Client: A phenylalanine on a strand of BgtE-40011, from Blumeria graminis, marks the site for this 94-residue minibinder.

The target sequence is: MISRLSSLSIFLGLFISESAARYVCPSTKAFSDYMVGSRADEIYALGERLDSQRGGQSEYGGIKFIGSKDSGYFAFEGSFDPQEKSKIYRVQVVYSTKKTYLIEITHFRGGKTTNTCDGP

The starting binder is: EPPRAIIRVERRRDYLDVKIEIRENGETFPYRVKLPRPRRPHETEVELFREDKRYERRFRVEDDRLEVEGDLRGEPLRPEDRERLRRYERELEQ

Folding the sequences together gives this model.
């Protein structure tokens, strides 16, 4: 019994480490809840701080302020992998709920494609 | 006078090779787009740029087929699109 507590701790650690990618994009790129959520938290905090400073501008300090309080969102576009130069990711965070969406933008010569990634 | 799009799709092992011709005012402008071949349906918005114009088309990609949704829209190129393209071009040079 007592020596088996170490084994139980190992199993609990393995159980916890099964957190997997929660965002899957059409390119098959996948991102964890932590990666996307961390950026979403930064965007939300920055957006709240900048809202009083922006003078009503819909884009300020790298943050886009879209729509009304009830249905609008903060948005930010940036890279998750600097070696993937053609791919930019937009994180959208709904003002009222903090619901987060991940959008994959792929650039090519003469255009771009935009895809909403699957998420939780 | 609205622009028109002619779309041809070739299935490749890892992607759909989509050729799009925009016809407007008696002229034809070709584009080539590589779309992922995902195993589940998804919507893809494609934006095509020429000079100061932006053409937008939405597709539903399902079972390696493209279904076109809505009308083709031709609009002026937005400043944010121009800035995004400049950033992409700079990143390609690294």
């Amino acid at each position: 019994m007592i020596s088996r507590l170490s084994s139980l701790s190992i199993f609990l650690g393995l159980f916890i480490s099964e957190s997997a990618a929660r965002y899957v994009c059409p390119s098959t790129k996948a991102f964890s809840d932590y990666m996307v959520g961390s950026r979403a938290d930064e965007i939300y905090a920055l957006g709240e701080r900048l809202d009083s400073q922006r003078g009503g501008q819909s884009e300020y300090g790298g943050i886009k302020f879209i729509g009304s309080k009830d249905s609008g969102y903060f948005a930010f576009e940036g890279s998750f992998d600097p070696q993937e130069k053609s791919k930019i990711y937009r994180v959208q965070v709904v003002y009222s709920t903090k619901k987060t969406y991940l959008i994959e933008i792929t650039h090519f010569r003469g255009g771009k494609t935009t895809n909403t990634c699957d998420g939780p | 006078e609205p622009p028109r799009a002619i779309i041809r799709v070739e299935r490749r092992r890892d992607y759909l090779d989509v050729k799009i011709e925009i016809r407007e005012n008696g002229e034809t402008f070709p584009y080539r787009v590589k779309l992922p071949r995902p195993r589940r349906p998804h919507e893809t918005e494609v934006e095509l740029f020429r000079e100061d114009k932006r053409y937008e088309r939405r597709f539903r990609v399902e079972d390696d087929r493209l279904e076109v949704e809505g009308d083709l829209r031709g609009e002026p190129l937005r400043p944010e699109d121009r800035e995004r393209l400049r950033r992409y071009e700079r990143e390609l040079e690294q």

How do they meet?

Consultant: The binder's fourth strand pairs with the target's Gly110 to Thr114 stretch. Binder Val33 and Leu48 rest against that phenylalanine, Phe108, while a helix reaches target His107. Every structure and outcome here is computed, with nothing measured in a lab. Each round edits the template, the best design so far.

Client: What does T44R/R84E do?

Consultant: It brings a large predicted loss, with no reliable pose. Binder Thr44, on the pairing strand, originally touches target Thr113 and hydrogen-bonds to Asn115, whereas helix residue Arg84 has no lasting contact. Arginine may be too long for position 44.

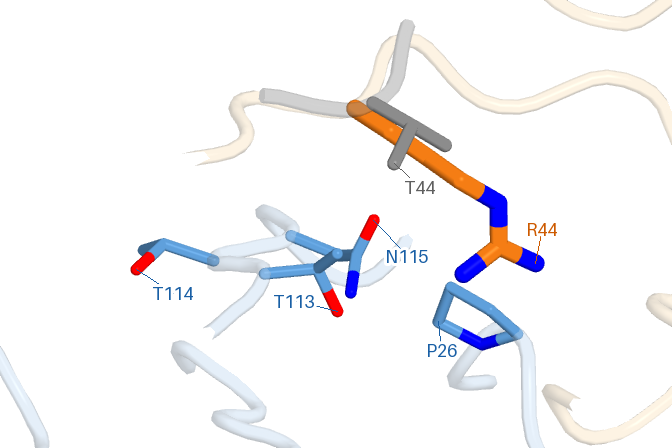
T44R beside target Thr113 and Asn115, with the old side chain gray, the new orange and the target blue. Only one of the repeated predictions is pictured each time, with dashes for its possible hydrogen bonds; the discussion ignores those that don't recur across predictions.

Client: And R84E/L85Q/Y88R/E89D, in the helix?

Consultant: Computed binding goes up, and this becomes the template. Binder Arg88 keeps target His107 and trades Ser86 for Ile88, while Leu92 picks up Ser86. Asp89 newly meets target Arg109, an opposite charge, and hydrogen-bonds to the Gly110 backbone. Binder Gln85 only grazes the target and Glu84 stays clear. No edit earns sole credit, but R84E's presence points to T44R for the previous loss.

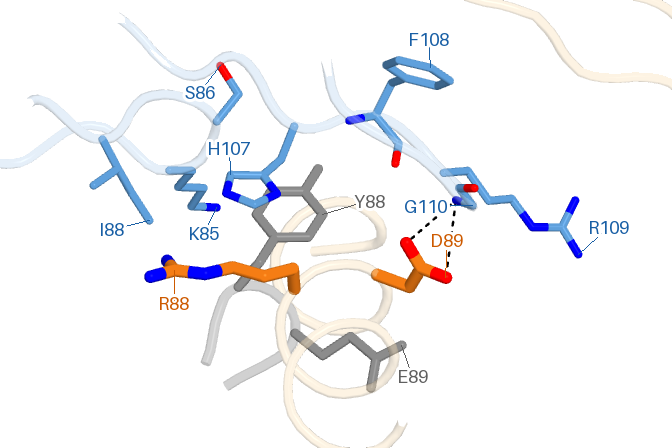
Y88R and E89D near target Ile88, His107, Arg109 and Gly110.

Client: Next, T44N/F49D?

Consultant: The predicted loss is large. Binder Asn44 holds target Asn115 but drops threonine's hydrogen bond to the Thr114 backbone. Further along the strand, Asp49 keeps its backbone pairing without the ring that covers target Gly110, Gly111 and Lys112. Either edit could be responsible.

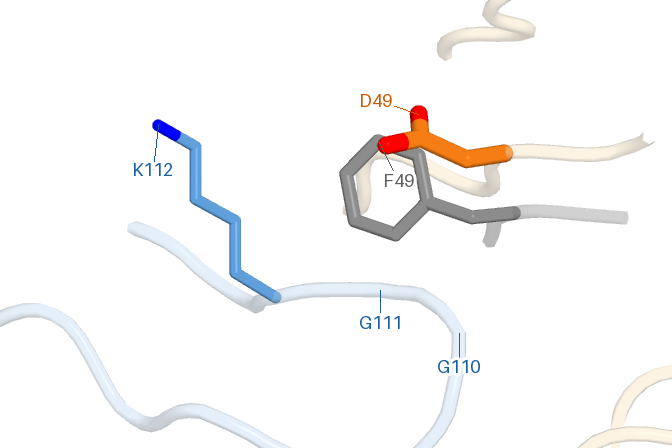
F49D opposite target Gly110, Gly111 and Lys112.

Client: What about E47D/Q94Y?

Consultant: Computed binding holds steady, so the template stays. On the binder strand, the shorter Asp47 still pairs with target Lys112 but loses the salt bridge, which therefore looks dispensable. Terminal Tyr94 gives up only a faint touch on target Lys85.

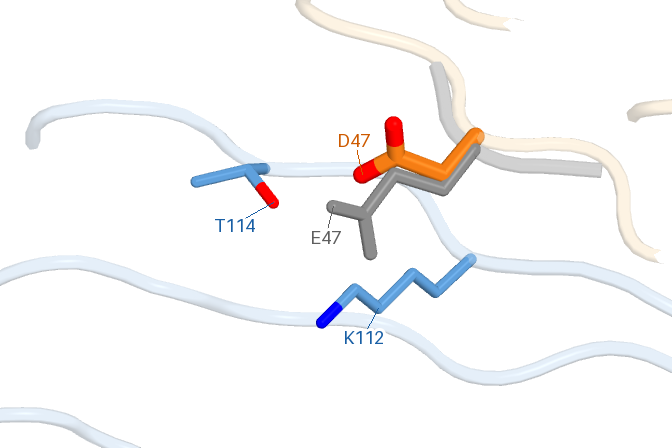
E47D beside target Lys112 and Thr114.

Client: How does E45R/E47I/L92M/E93A fare?

Consultant: It is predicted to diminish binding. The strand pairing survives, and binder Arg45 adds a hydrogen bond to target Thr114. However, Ile47 and Ala93 forfeit salt bridges to target Lys112 and Arg109, Met92 shifts from Ser86 toward Arg109, and binder Asp89 lets go. A weaker helix grip may be the cost.

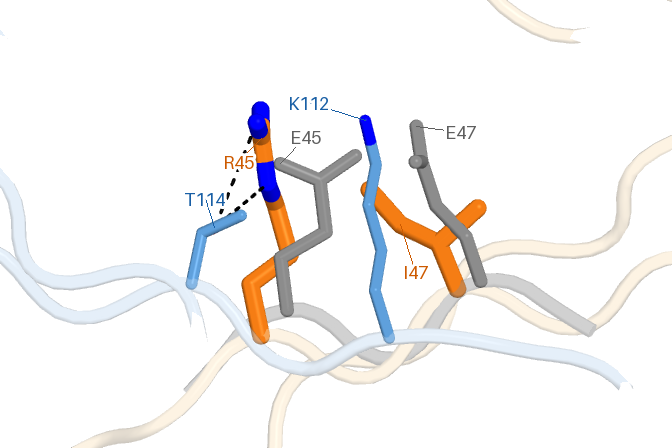
E47I and E45R opposite target Lys112 and Thr114.

Client: Then F49Y/D89N?

Consultant: Computed binding is essentially unchanged, as is the template. Binder Tyr49 still covers both target glycines, though not Lys112. Uncharged Asn89 merely brushes target Arg109 and Gly110, so aspartate's contacts seem optional here.

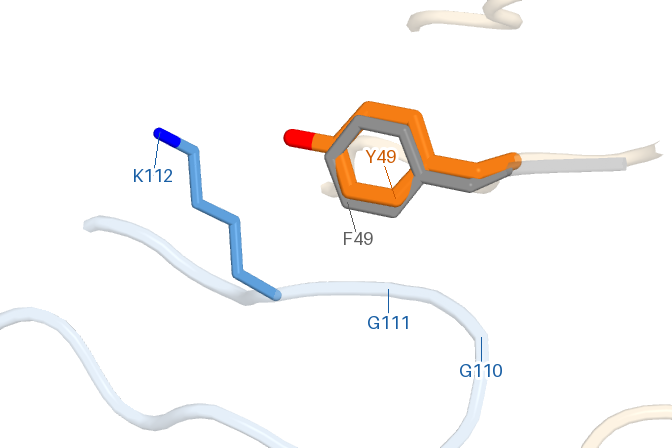
F49Y near target Gly110, Gly111 and Lys112.

Client: And E47I/D89R?

Consultant: Computed binding goes down sharply, leaving no trustworthy pose. Both edits remove binder acids that face positive target residues, Lys112 and Arg109. Arginine at 89 could repel Arg109, although isoleucine at 47 has now appeared in two losses.

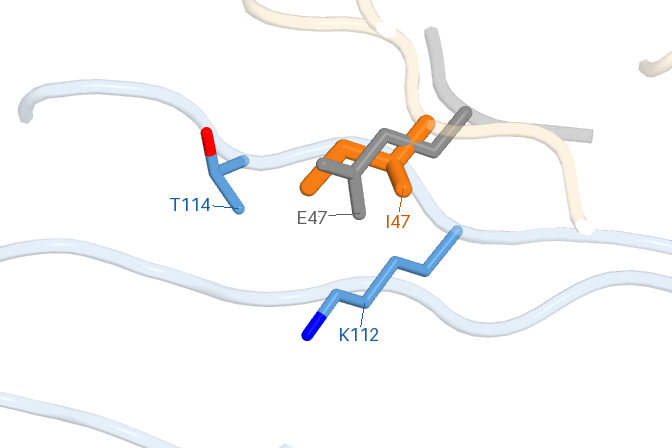
E47I beside target Lys112 and Thr114.

Client: What happens with P36L/H42D/E47Q/R88I?

Consultant: This gives a large predicted loss and an uncertain placement. In the template, loop residue Pro36 and strand residue His42 touch target Pro26, Glu47 meets Lys112, and Arg88 meets Ile88 and His107. With all these disturbed together, the cause is unresolved.

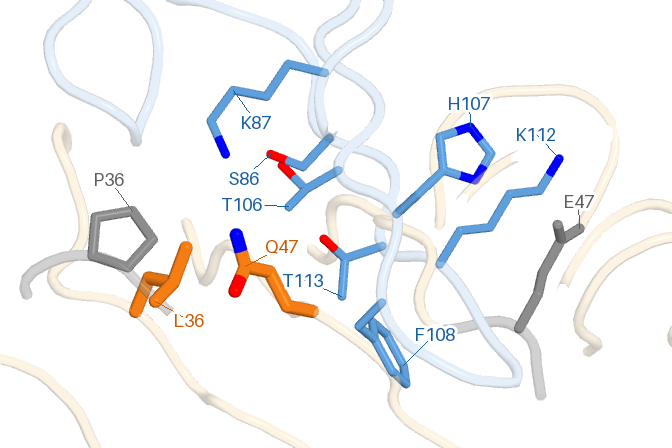
E47Q and P36L, with the variant overlaid on the template's pose, showing target His107, Phe108 and Lys112.

Client: How about T44S/L48A/D89S/L92Y?

Consultant: It is predicted to diminish binding greatly. Binder Ser44 keeps target Asn115 but loses the Thr114 bond, little Ala48 no longer reaches Phe108, and Ser89 disengages. Tyr92 contacts target Phe108 and Arg109, abandoning Ser86 and His107. Shrinking three contact side chains plausibly leaves a looser fit.

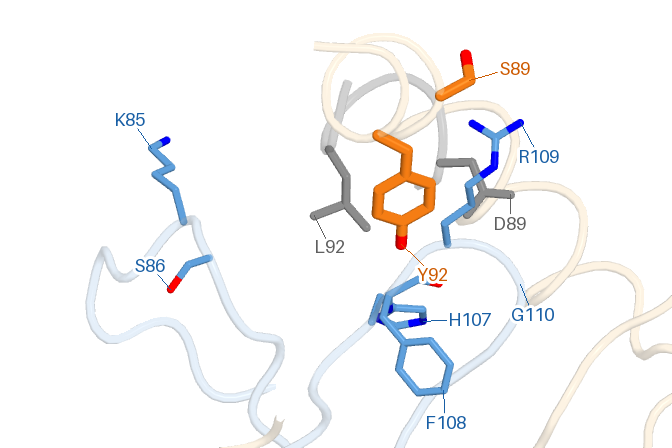
L92Y and D89S near target Ser86, His107, Phe108 and Arg109.

Client: What of R32M/F49D?

Consultant: The prediction is level, and the template stands. Binder position 32, on the third strand, skims target Phe108 either way. Asp49 again keeps only its backbone bond to target Gly110, while binder Val46 gains Phe108 and Thr113. The ring at 49 appears expendable, casting suspicion on T44N in the earlier pair.

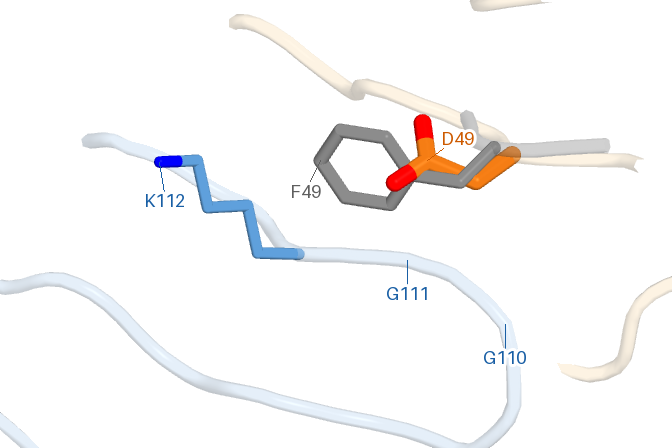
F49D facing target Gly110, Gly111 and Lys112.

Client: And R88K/Q94L?

Consultant: Computed binding stays about the same, so neither is kept. Binder Lys88, still long and positive, retains target His107 without Ile88. Leu94 loses a marginal contact with target Lys85, apparently at no cost.

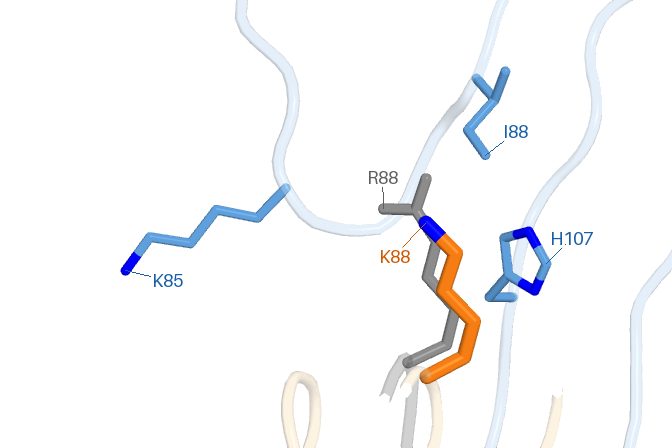
R88K near target Lys85, Ile88 and His107.

Client: Next is V33F/H42V?

Consultant: The pair is predicted to boost binding and enters the template. On the binder's third strand, the larger Phe33 keeps target Phe108 and extends to Thr113. Val42, a branched residue suited to strands, keeps target Pro26 and adds Asn115, though binder Pro36 leaves Ser27. Broader nonpolar packing is a likely explanation, with the two edits' shares unknown.

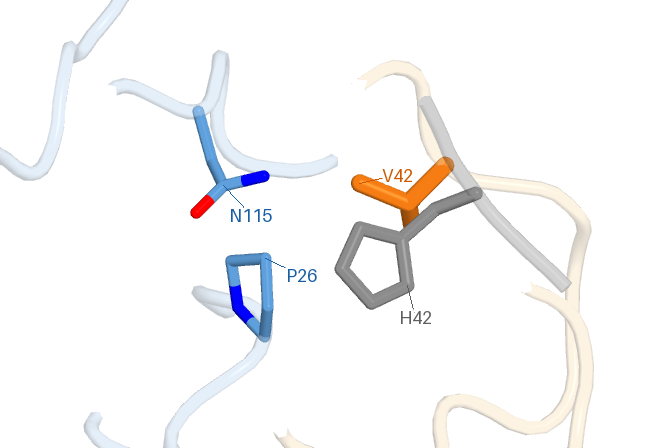
H42V beside target Pro26 and Asn115.

Client: What does R32Q/R88Y give?

Consultant: It gives a predicted loss. Binder Gln32 still just skims target Phe108. Tyr88 keeps target His107 but misses Ile88, as tolerated lysine does, so that cannot be the whole story. Binder Asp89 also loses its bond to target Gly110, and Leu92 leaves His107, suggesting that the ring seats the helix less well.

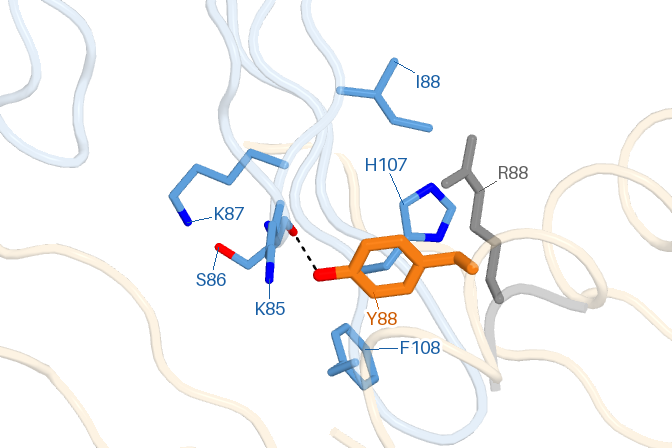
R88Y near target Ser86, Ile88 and His107.

Client: And F49Y/L92F?

Consultant: Computed binding goes down. Binder Tyr49 loses target Lys112, as in its earlier, neutral round, making Phe92 the likelier cause. That ring keeps target His107 and Phe108 and gains a backbone hydrogen bond with Arg109, but leaves Ser86, while binder Arg88 slips off target Ile88.

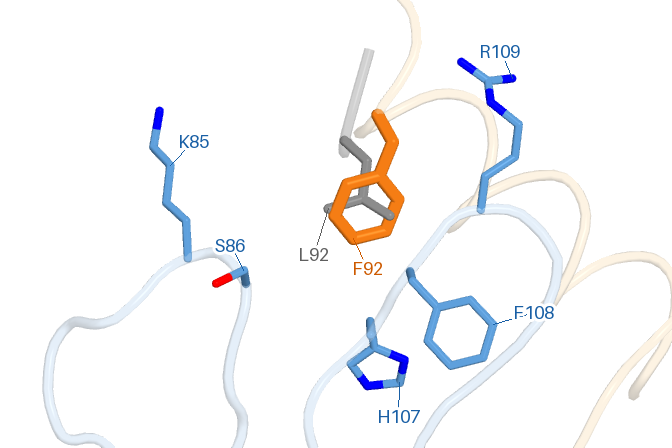
L92F among target Ser86, His107, Phe108 and Arg109.

Client: What about F33L/E43K/V46Q/L92V?

Consultant: A large predicted loss follows, without a dependable pose. The edits shrink binder Phe33 and Leu92, both partners of target Phe108. They also reverse the charge of Glu43, which has a backbone hydrogen bond with target Asn115, and make lightly engaged Val46 polar. Thinner packing around Phe108 is one possible reason.

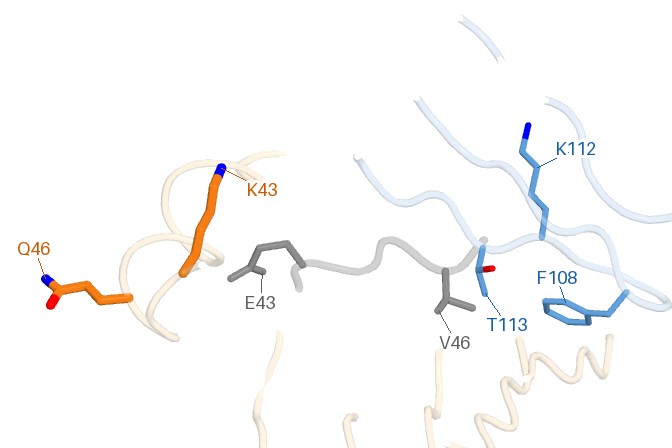
E43K and V46Q, with the variant overlaid on the template's pose, showing target Phe108, Lys112 and Thr113.

Client: And T44V/D89N?

Consultant: Computed binding goes down steeply. Binder Val44 mimics threonine's shape and still touches target Thr113 and Asn115, but has no hydroxyl to bond with Asn115. Binder Val42 and Asn89 also lose their contacts. Since D89N is tolerated in an earlier template, T44V is the main suspect.

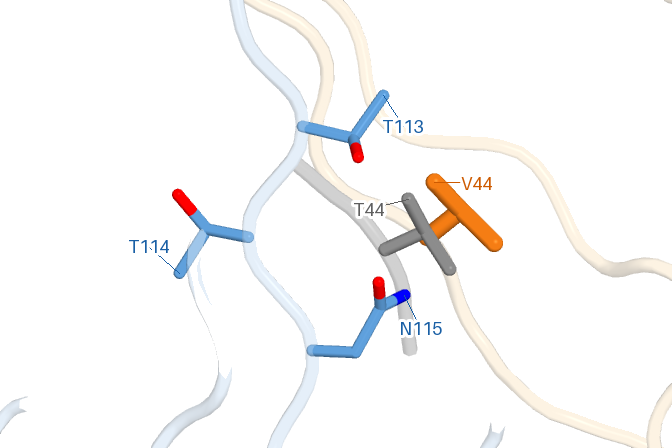
T44V beside target Thr113, Thr114 and Asn115.

Client: Which design comes out best?

Consultant: The one carrying V33F/H42V/R84E/L85Q/Y88R/E89D, with a confidently modelled interface and a large predicted gain over the start.

Its sequence is: EPPRAIIRVERRRDYLDVKIEIRENGETFPYRFKLPRPRRPVETEVELFREDKRYERRFRVEDDRLEVEGDLRGEPLRPEDREEQRRRDRELEQ

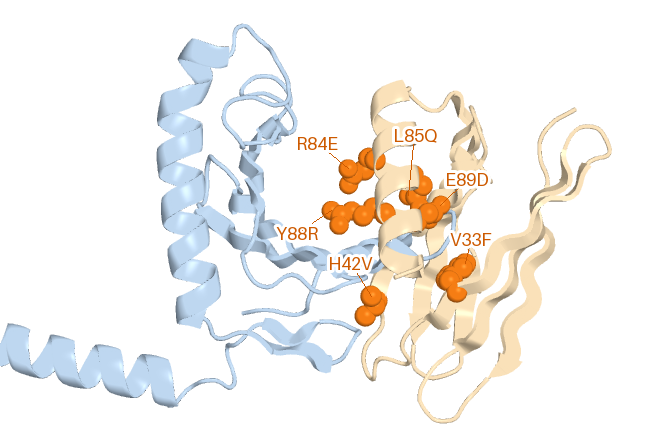
The final complex, with the target pale blue, the binder pale orange and the side chains that differ from the start as orange spheres.

Client: So what does this target want?

Consultant: The predictions favor a strand whose backbone pairs with target Gly110, Lys112 and Thr114 through binder positions 49, 47 and 45. The side chain at 49 can vary, and 47 accepts either acid. Threonine looks best at 44, probably for combining a hydroxyl with a branched shape, since arginine, asparagine, serine and valine all accompany large predicted losses.

They also favor nonpolar binder residues Phe33, Leu48 and Leu92 around target Phe108, and Val42 against Pro26. On the helix, they prefer arginine or lysine at 88 against target His107, and aspartate at 89 near Arg109. Although these edits never appear alone, the predictions argue against isoleucine at 47, arginine at 89, aromatic rings at 88 or 92, and smaller side chains around Phe108.